# Minibinder edits against a phage gp6-like head-tail connector protein

The target is a phage gp6-like head-tail connector protein from an Armatimonadota bacterium.

Target sequence: MLTVSRADVKRKLRLTSTLYDAETDALIAEMVPALRYAIEPSYLNTTDPDLLATLNLGALEIVAGEMAAAFYRDLGMWAGFRIGWLQVLPPAPRDPADPTGLKAQGYARLKPFLKRDAQLLFIYRPREEEPQP

Starting binder: SRLAEIRALKPKVAVNLKKARALHAGAGPSHSRRYRKRAKFSAFLNEVLQSRVDELERQTERDPGAVSAGEVREAQQALAPLQAEVRRLSQ

Predicted complex (target, then binder):
Amino acid sequence: MLTVSRADVKRKLRLTSTLYDAETDALIAEMVPALRYAIEPSYLNTTDPDLLATLNLGALEIVAGEMAAAFYRDLGMWAGFRIGWLQVLPPAPRDPADPTGLKAQGYARLKPFLKRDAQLLFIYRPREEEPQP
Amino acid sequence: SRLAEIRALKPKVAVNLKKARALHAGAGPSHSRRYRKRAKFSAFLNEVLQSRVDELERQTERDPGAVSAGEVREAQQALAPLQAEVRRLSQ
């Protein structure tokens, strides 16, 4: 079954802090069901471990990318603050809605397996609408 | 030396992190949602800085050439805005 773990999201983003564990869990709980619904059932219900791993990686990339976008929005007042993995505003950021590129990468990974209507919904562009709690 | 600069920075970061953590822990229902969010993010950024400074120390102890002067300067410069935010949250 399609799954994303908090530990994997934190590892992807190099987070050691527990301060946002609840927010990470909430985002997973909101986004993973939406991704399961968007994936064509014949692929979602796969018994092929390689396909399942591919689906899980795409979902992980999308969730981690959304977490990073949220941090980027909060870092706006901290322009020029550069510490470790945090990519604080370059002078001309490529895409503030996907500062790590992980959302685009995850959507591209999942795109062949999505329902046709969901493929139209997930055409990449700057995120304007966030999943609600 | 870079190691000496890193080691001088560590206690300053530790002090500010302790203050930031205290402000976050003390942020309750009587505070606005905006204030609670700011206090939490302040504590988070101070934890990130502490982790970065610890990593710079470890790398420099292992190999004095592993860490650039720019990396040390970046960490040093990050502390002042975090201290300013802690001061604002304390008001």

All structures and binding effects here are computed, and none is measured.

## Helix 2 near target E23 and D74

The first mutant pairs H24I with K37D. Binder H24, on helix 1, grazes target L19, while K37, on helix 2, forms a salt bridge with target D74. Predicted binding is greatly reduced, and no reliable complex emerges. An aspartate facing D74 could turn attraction into repulsion, though neither edit is tested alone.

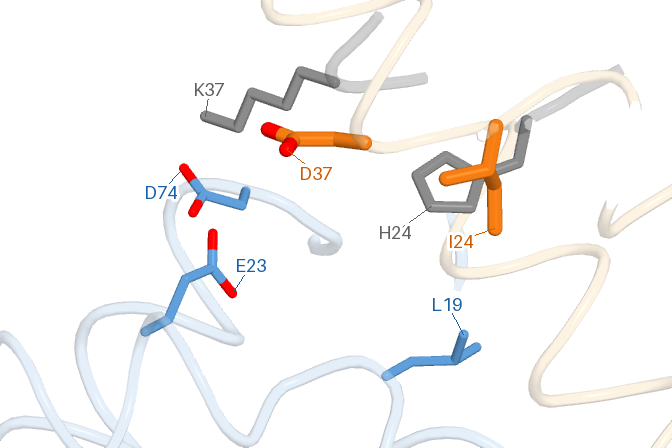
K37D and H24I near target L19, E23 and D74, with old side chains in gray, new ones in orange and target residues in blue. Dashes in these pictures mark polar contacts in a single prediction; some don't hold up in repeat predictions, and the text doesn't count them.

Next come K37T, K40E and L82A. Besides the K37 bridge, these edits affect binder K40, which bridges to target E23, hydrogen bonds to the L19 backbone and lies along L19 and Y20. Binder L82, on helix 3, touches target W78 and F81. The mutant scores far below the starting binder, with no dependable placement. Losing both lysines near target acids is a plausible cause, as is shrinking the leucine.

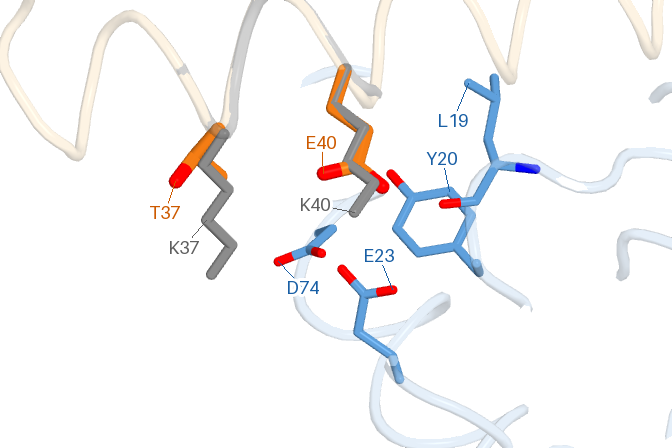
K40E and K37T, laid onto the earlier design's pose, with target L19, Y20, E23 and D74.

K40M changes only the lysine that meets target L19, Y20 and E23. It is predicted to bind much worse, and its position on the target is uncertain. Methionine offers similar length without the charged amine, which suggests that nonpolar contact is not enough here.

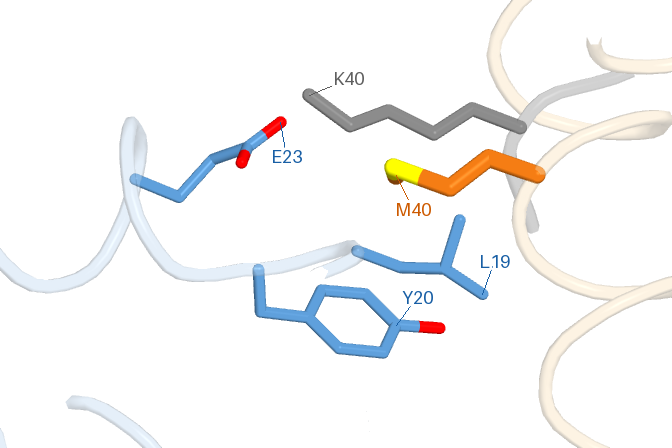
K40M beside target L19, Y20 and E23.

K40A trims the same lysine, while F41Y adds a hydroxyl to a binder ring lying against target D74, L75 and W78. The pair underperforms badly in silico and yields no trustworthy complex. Losing the lysine could suffice to explain this, so little is learned about the tyrosine.

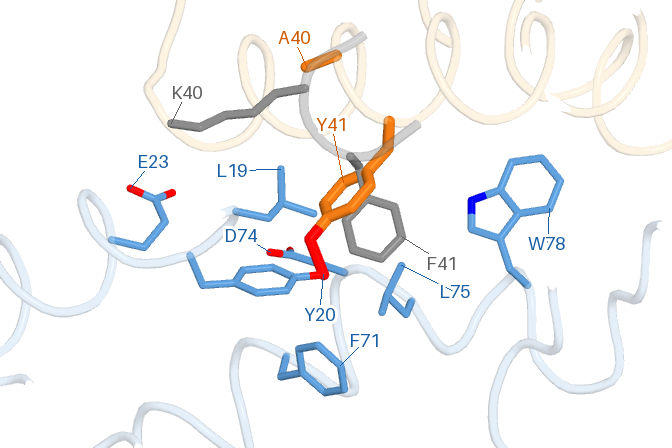
F41Y and K40A with target L19, Y20, E23, F71, D74, L75 and W78.

## Around target W78 and Y20

S42L replaces a helix 2 serine with no lasting target contact, and E85Y replaces a helix 3 glutamate that touches target W78. Predicted binding is improved, and this mutant becomes the parent sequence. Binder L42 now meets W78, and binder Y85 covers both W78 and F81. Nearby, binder V48 and L49 leave target I83, and V48 reaches target W85. Nonpolar surface probably suits this aromatic patch, though the two edits share the credit.

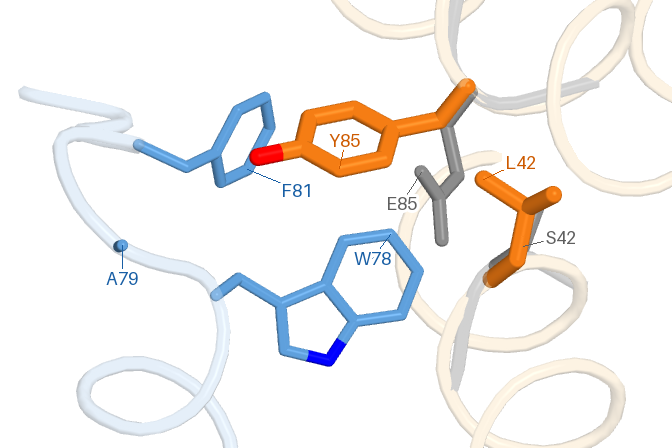
E85Y and S42L with target W78, A79 and F81, the old binder laid onto the new pose.

K40R, F41Y and E74Q alter the lysine at target E23, the phenylalanine that now also reaches target Y20, and a helix 3 glutamate against target W85. The mutant scores far below the parent sequence and cannot be placed reliably. Arginine keeps the charge but may not match lysine's geometry. Either companion edit could also be responsible.

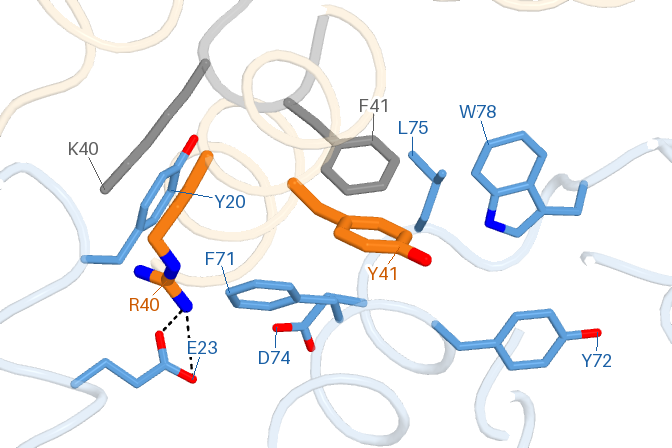
F41Y and K40R with target Y20, E23, F71, Y72, D74, L75 and W78.

K40Y puts a ring where the lysine meets target L19, Y20 and E23. This is expected to hurt greatly, and the bound arrangement is uncertain. Like methionine, tyrosine cannot form the salt bridge, again pointing to a need for the amine.

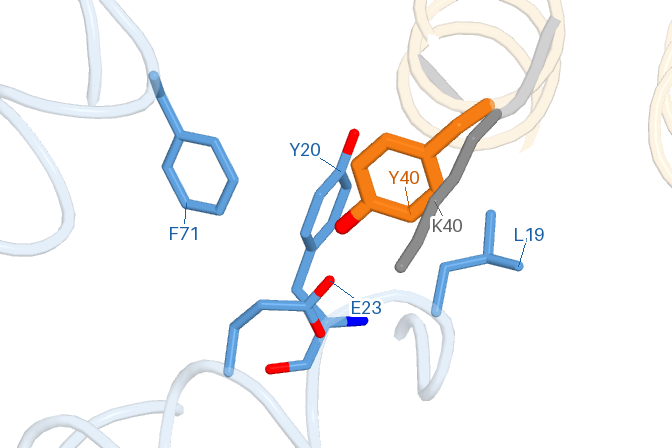
K40Y, laid onto the earlier design's pose, with target L19, Y20, E23 and F71.

R38Y replaces a helix 2 arginine resting against target W78. Predicted binding is sharply reduced, with no credible complex to inspect. A flexible cation may suit the tryptophan better than a rigid ring does, but no modelled contacts confirm this.

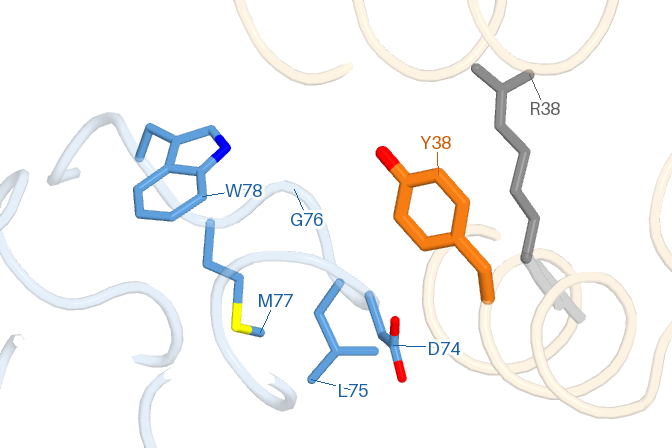
R38Y near target D74, L75, G76, M77 and W78.

K40I comes with A78I and L82F, which enlarge helix 3 residues touching target W85 and F81, respectively. The mutant is predicted to bind far worse. Binder I78 reaches target I83, W85 and L86, and F82 meets target W78 and L86. Binder I40 stays against L19 and Y20 but lacks the salt bridge and backbone hydrogen bond, a loss that the added nonpolar contact apparently cannot offset.

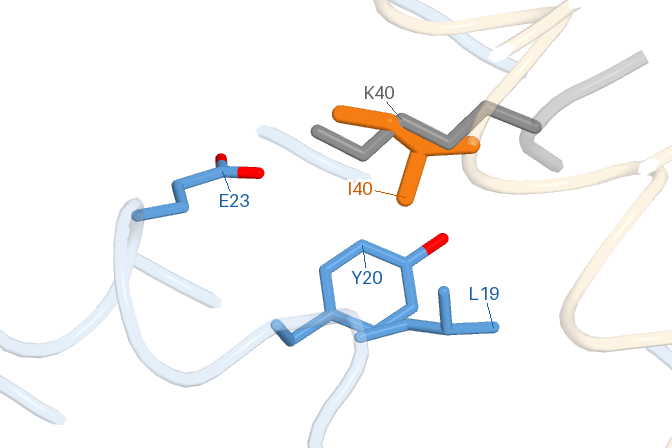
K40I with target L19, Y20 and E23.

## The W78 patch and the loop around target W85

L42E puts an acid where leucine touches target W78, while R52K and E74N change binder residues lying against target W85. This mutant underperforms the parent sequence in silico. K52 and N74 both keep contact with W85, but E42 has no stable partner, making the lost leucine contact the likeliest explanation.

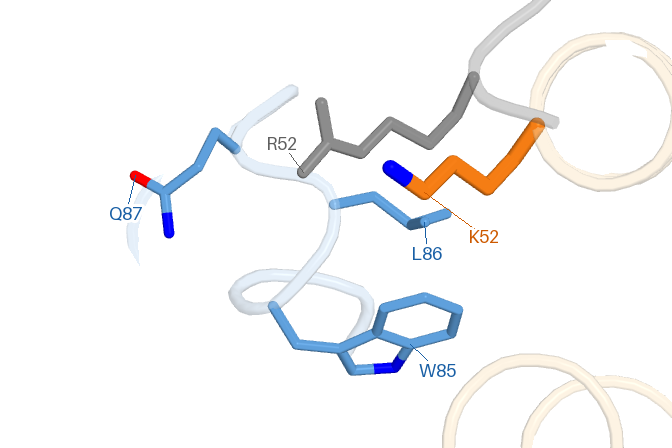
R52K near target W85, L86 and Q87.

K37D, L42S and R52H change the lysine near target D74, the leucine on target W78 and the arginine on target W85. Predicted binding is far weaker, and no convincing complex forms. Charge repulsion and a less covered W78 could each contribute, leaving the histidine's effect unknown.

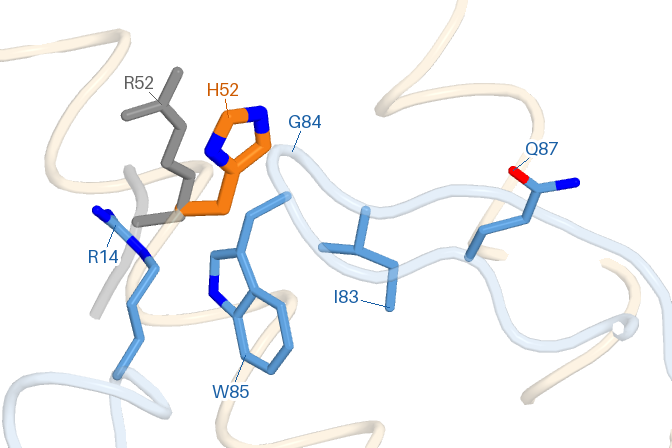
R52H near target R14, I83, G84, W85 and Q87.

In F41L, A43P and E74K, the outgoing phenylalanine spans target Y20, D74, L75 and W78, the alanine brushes target L19, and the glutamate touches target W85. The mutant scores far below the parent sequence. Binder L41 retains only D74 and L75, and K74 loses steady contact. P43 meets L19, but a proline may distort helix 2. Any of these could matter.

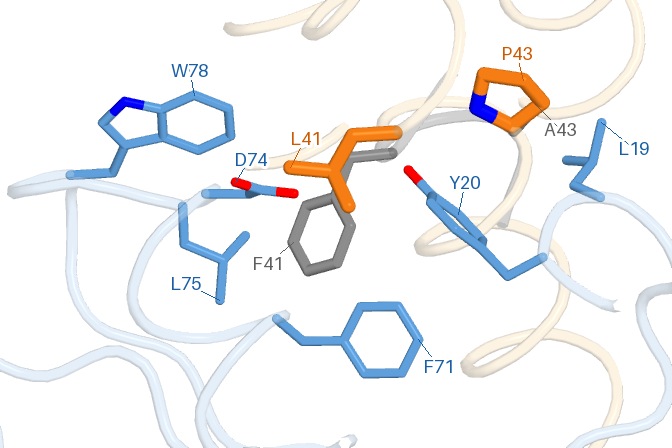
F41L and A43P with target L19, Y20, F71, D74, L75 and W78.

## Between the target's R14–Y20 and G80–L89 loops

V48E places an acid where a helix 2 valine touches target W85 and L86. It outperforms the parent sequence in silico and is carried forward. The glutamate keeps those contacts, extends to target L15, T16 and S17, and hydrogen bonds to the T16 side chain and the T16 and S17 backbone. Its carboxylate probably suits the loop's exposed hydrogen bond donors, which valine cannot satisfy. Binder F41 also gains a backbone hydrogen bond with target Y20.

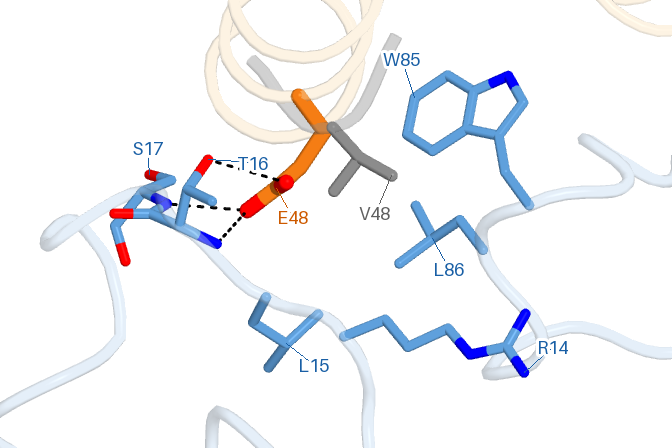
V48E with target R14, L15, T16, S17, W85 and L86.

L49W and R52H change helix 2 residues on target W85, and L82F changes a helix 3 residue on target F81. Together they are expected to help, and all three enter the parent sequence. Binder W49 and H52 stay against W85, while F82 touches both F81 and W85. Surrounding the target tryptophan with rings may improve the fit, though no edit is isolated. R52H and L82F each appeared in an earlier mutant that fared poorly, showing how companion edits can obscure a residue's usefulness.

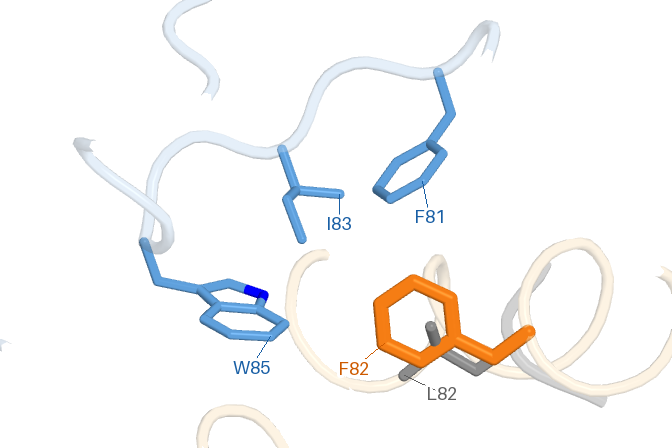
L82F with target F81, I83 and W85.

R33K changes a binder arginine with no persistent target contact. Alongside it, E47I replaces a glutamate that hydrogen bonds to target S17 and touches L19, and E48Q neutralizes the acid bonded to target T16 and S17. Predicted binding is greatly reduced. K33 remains unengaged, and I47 touches the loop without a hydrogen bond. Q48 bonds to the target R14 and T16 backbone but loses S17 and L86. The loop seems to prefer carboxylates, although their separate contributions are unresolved.

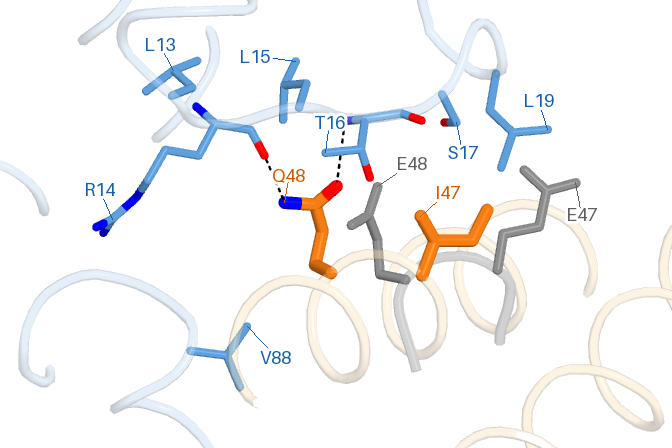
E48Q and E47I with target L13, R14, L15, T16, S17, L19 and V88.

## Around target L19, Y20 and F71

A43I enlarges the binder alanine that brushes target L19. The mutant is predicted to bind worse. Isoleucine makes fuller contact with L19, but binder K40 loses its hydrogen bond to that residue's backbone, and binder E47 no longer touches it. The extra bulk probably displaces more useful interactions.

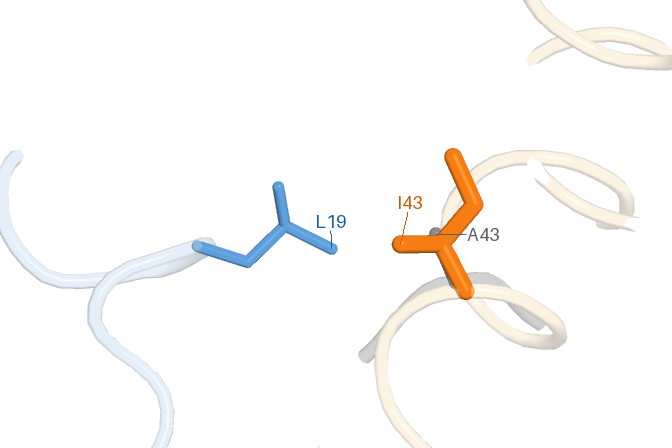
A43I beside target L19.

F41Y, A43V and Y85F follow. Binder F41 now sits among target Y20, F71, L75 and L89, and A43 is beside target L19. Binder Y85 hydrogen bonds to the target W78 and A79 backbone. The mutant underperforms heavily in silico. Y41 loses nonpolar contact with Y20 and L89, V43 meets L19 as binder E47 comes off it, and F85 lacks the hydroxyl needed for its hydrogen bonds. Each is a plausible cost.

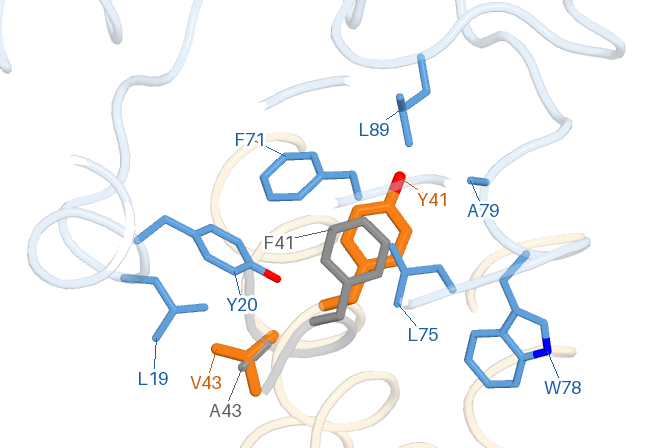
F41Y and A43V with target L19, Y20, F71, L75, W78, A79 and L89.

F44Y adds a hydroxyl to the helix 2 ring surrounded by target L15, S17, Y20, F71 and V88. It scores far below the parent sequence. The tyrosine loses F71 and gains no hydrogen bond, while binder S51 loses its bond to target T16. This largely nonpolar pocket appears to have neither room nor a partner for the hydroxyl.

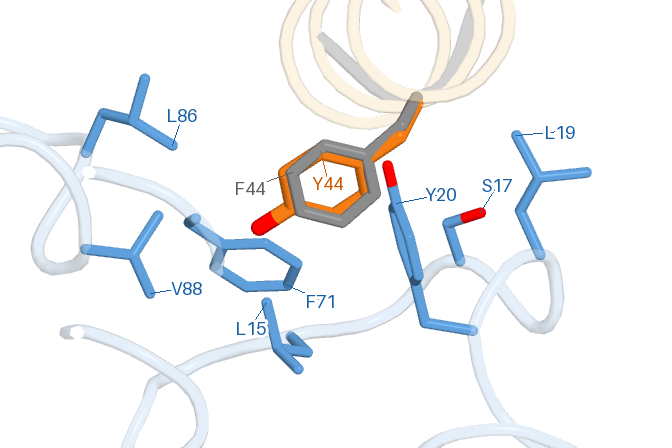
F44Y with target L15, S17, L19, Y20, F71, L86 and V88.

R38W, E47M and H52W replace the arginine on target W78, the glutamate bonded to target S17 and the histidine on target W85. The combination is expected to hurt severely. W38 keeps the W78 contact, and W52 extends to target I83 and G84. However, M47 makes no hydrogen bond, binder K40 loses its bond to target L19, and binder L42 leaves W78. These losses seem to outweigh the larger rings' added contact.

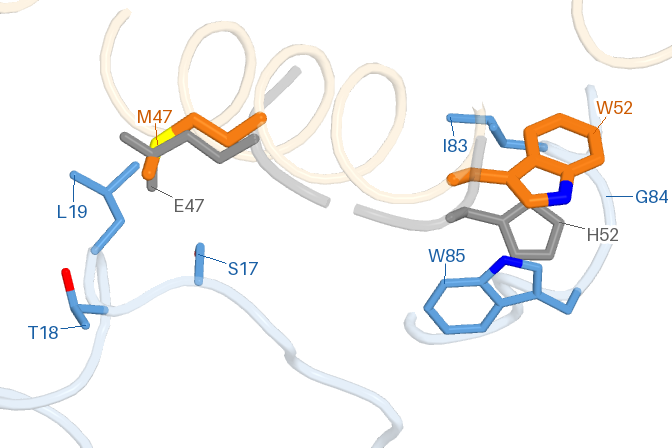
E47M and H52W with target S17, T18, L19, I83, G84 and W85.

## What the target favors

The best design carries S42L, V48E, L49W, R52H, L82F and E85Y. It is predicted to bind far better than the starting binder, with a confidently modelled interface.

Final binder: SRLAEIRALKPKVAVNLKKARALHAGAGPSHSRRYRKRAKFLAFLNEEWQSHVDELERQTERDPGAVSAGEVREAQQALAPFQAYVRRLSQ

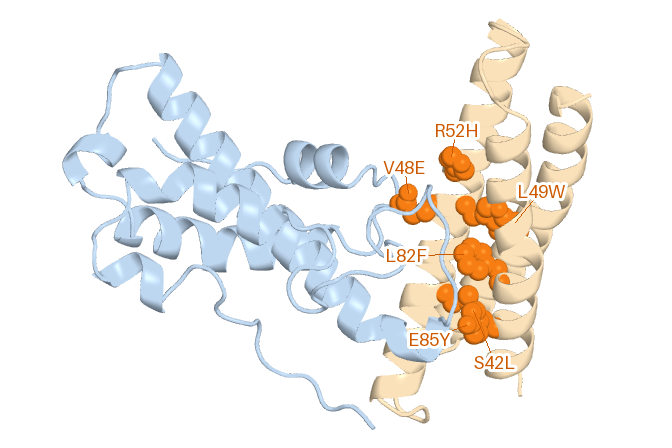
The final complex, with the target in pale blue, the binder in pale orange and side chains that differ from the start as orange spheres.

Along the target's T16–E23 stretch, the predictions favor specific polar partners. Binder position 40 wants lysine, which reaches E23 and the L19 backbone. Position 48 wants glutamate for the T16 and S17 hydrogen bonds, supported by binder E47 and S51. Position 43 is best left small, as alanine.

Against target Y20 and F71, the predictions favor phenylalanine at binder positions 41 and 44, with the clearer evidence at 44. Around target W78 and F81, they favor binder R38, L42 and Y85, whose hydroxyl can engage the target backbone. Around target W85, they favor binder W49, H52 and F82 as a group, with binder E74 bonding to the backbone of that loop.

The predictions argue against replacing binder K40, adding a hydroxyl at 44, adding bulk at 43 or putting tyrosine at 38. Removing the charge at 37 or 47 and placing tyrosine at 41 also look unfavorable, though these appear only in combinations. Above all, extra nonpolar contact is not predicted to pay when it costs the hydrogen bonds around target T16, S17 and L19.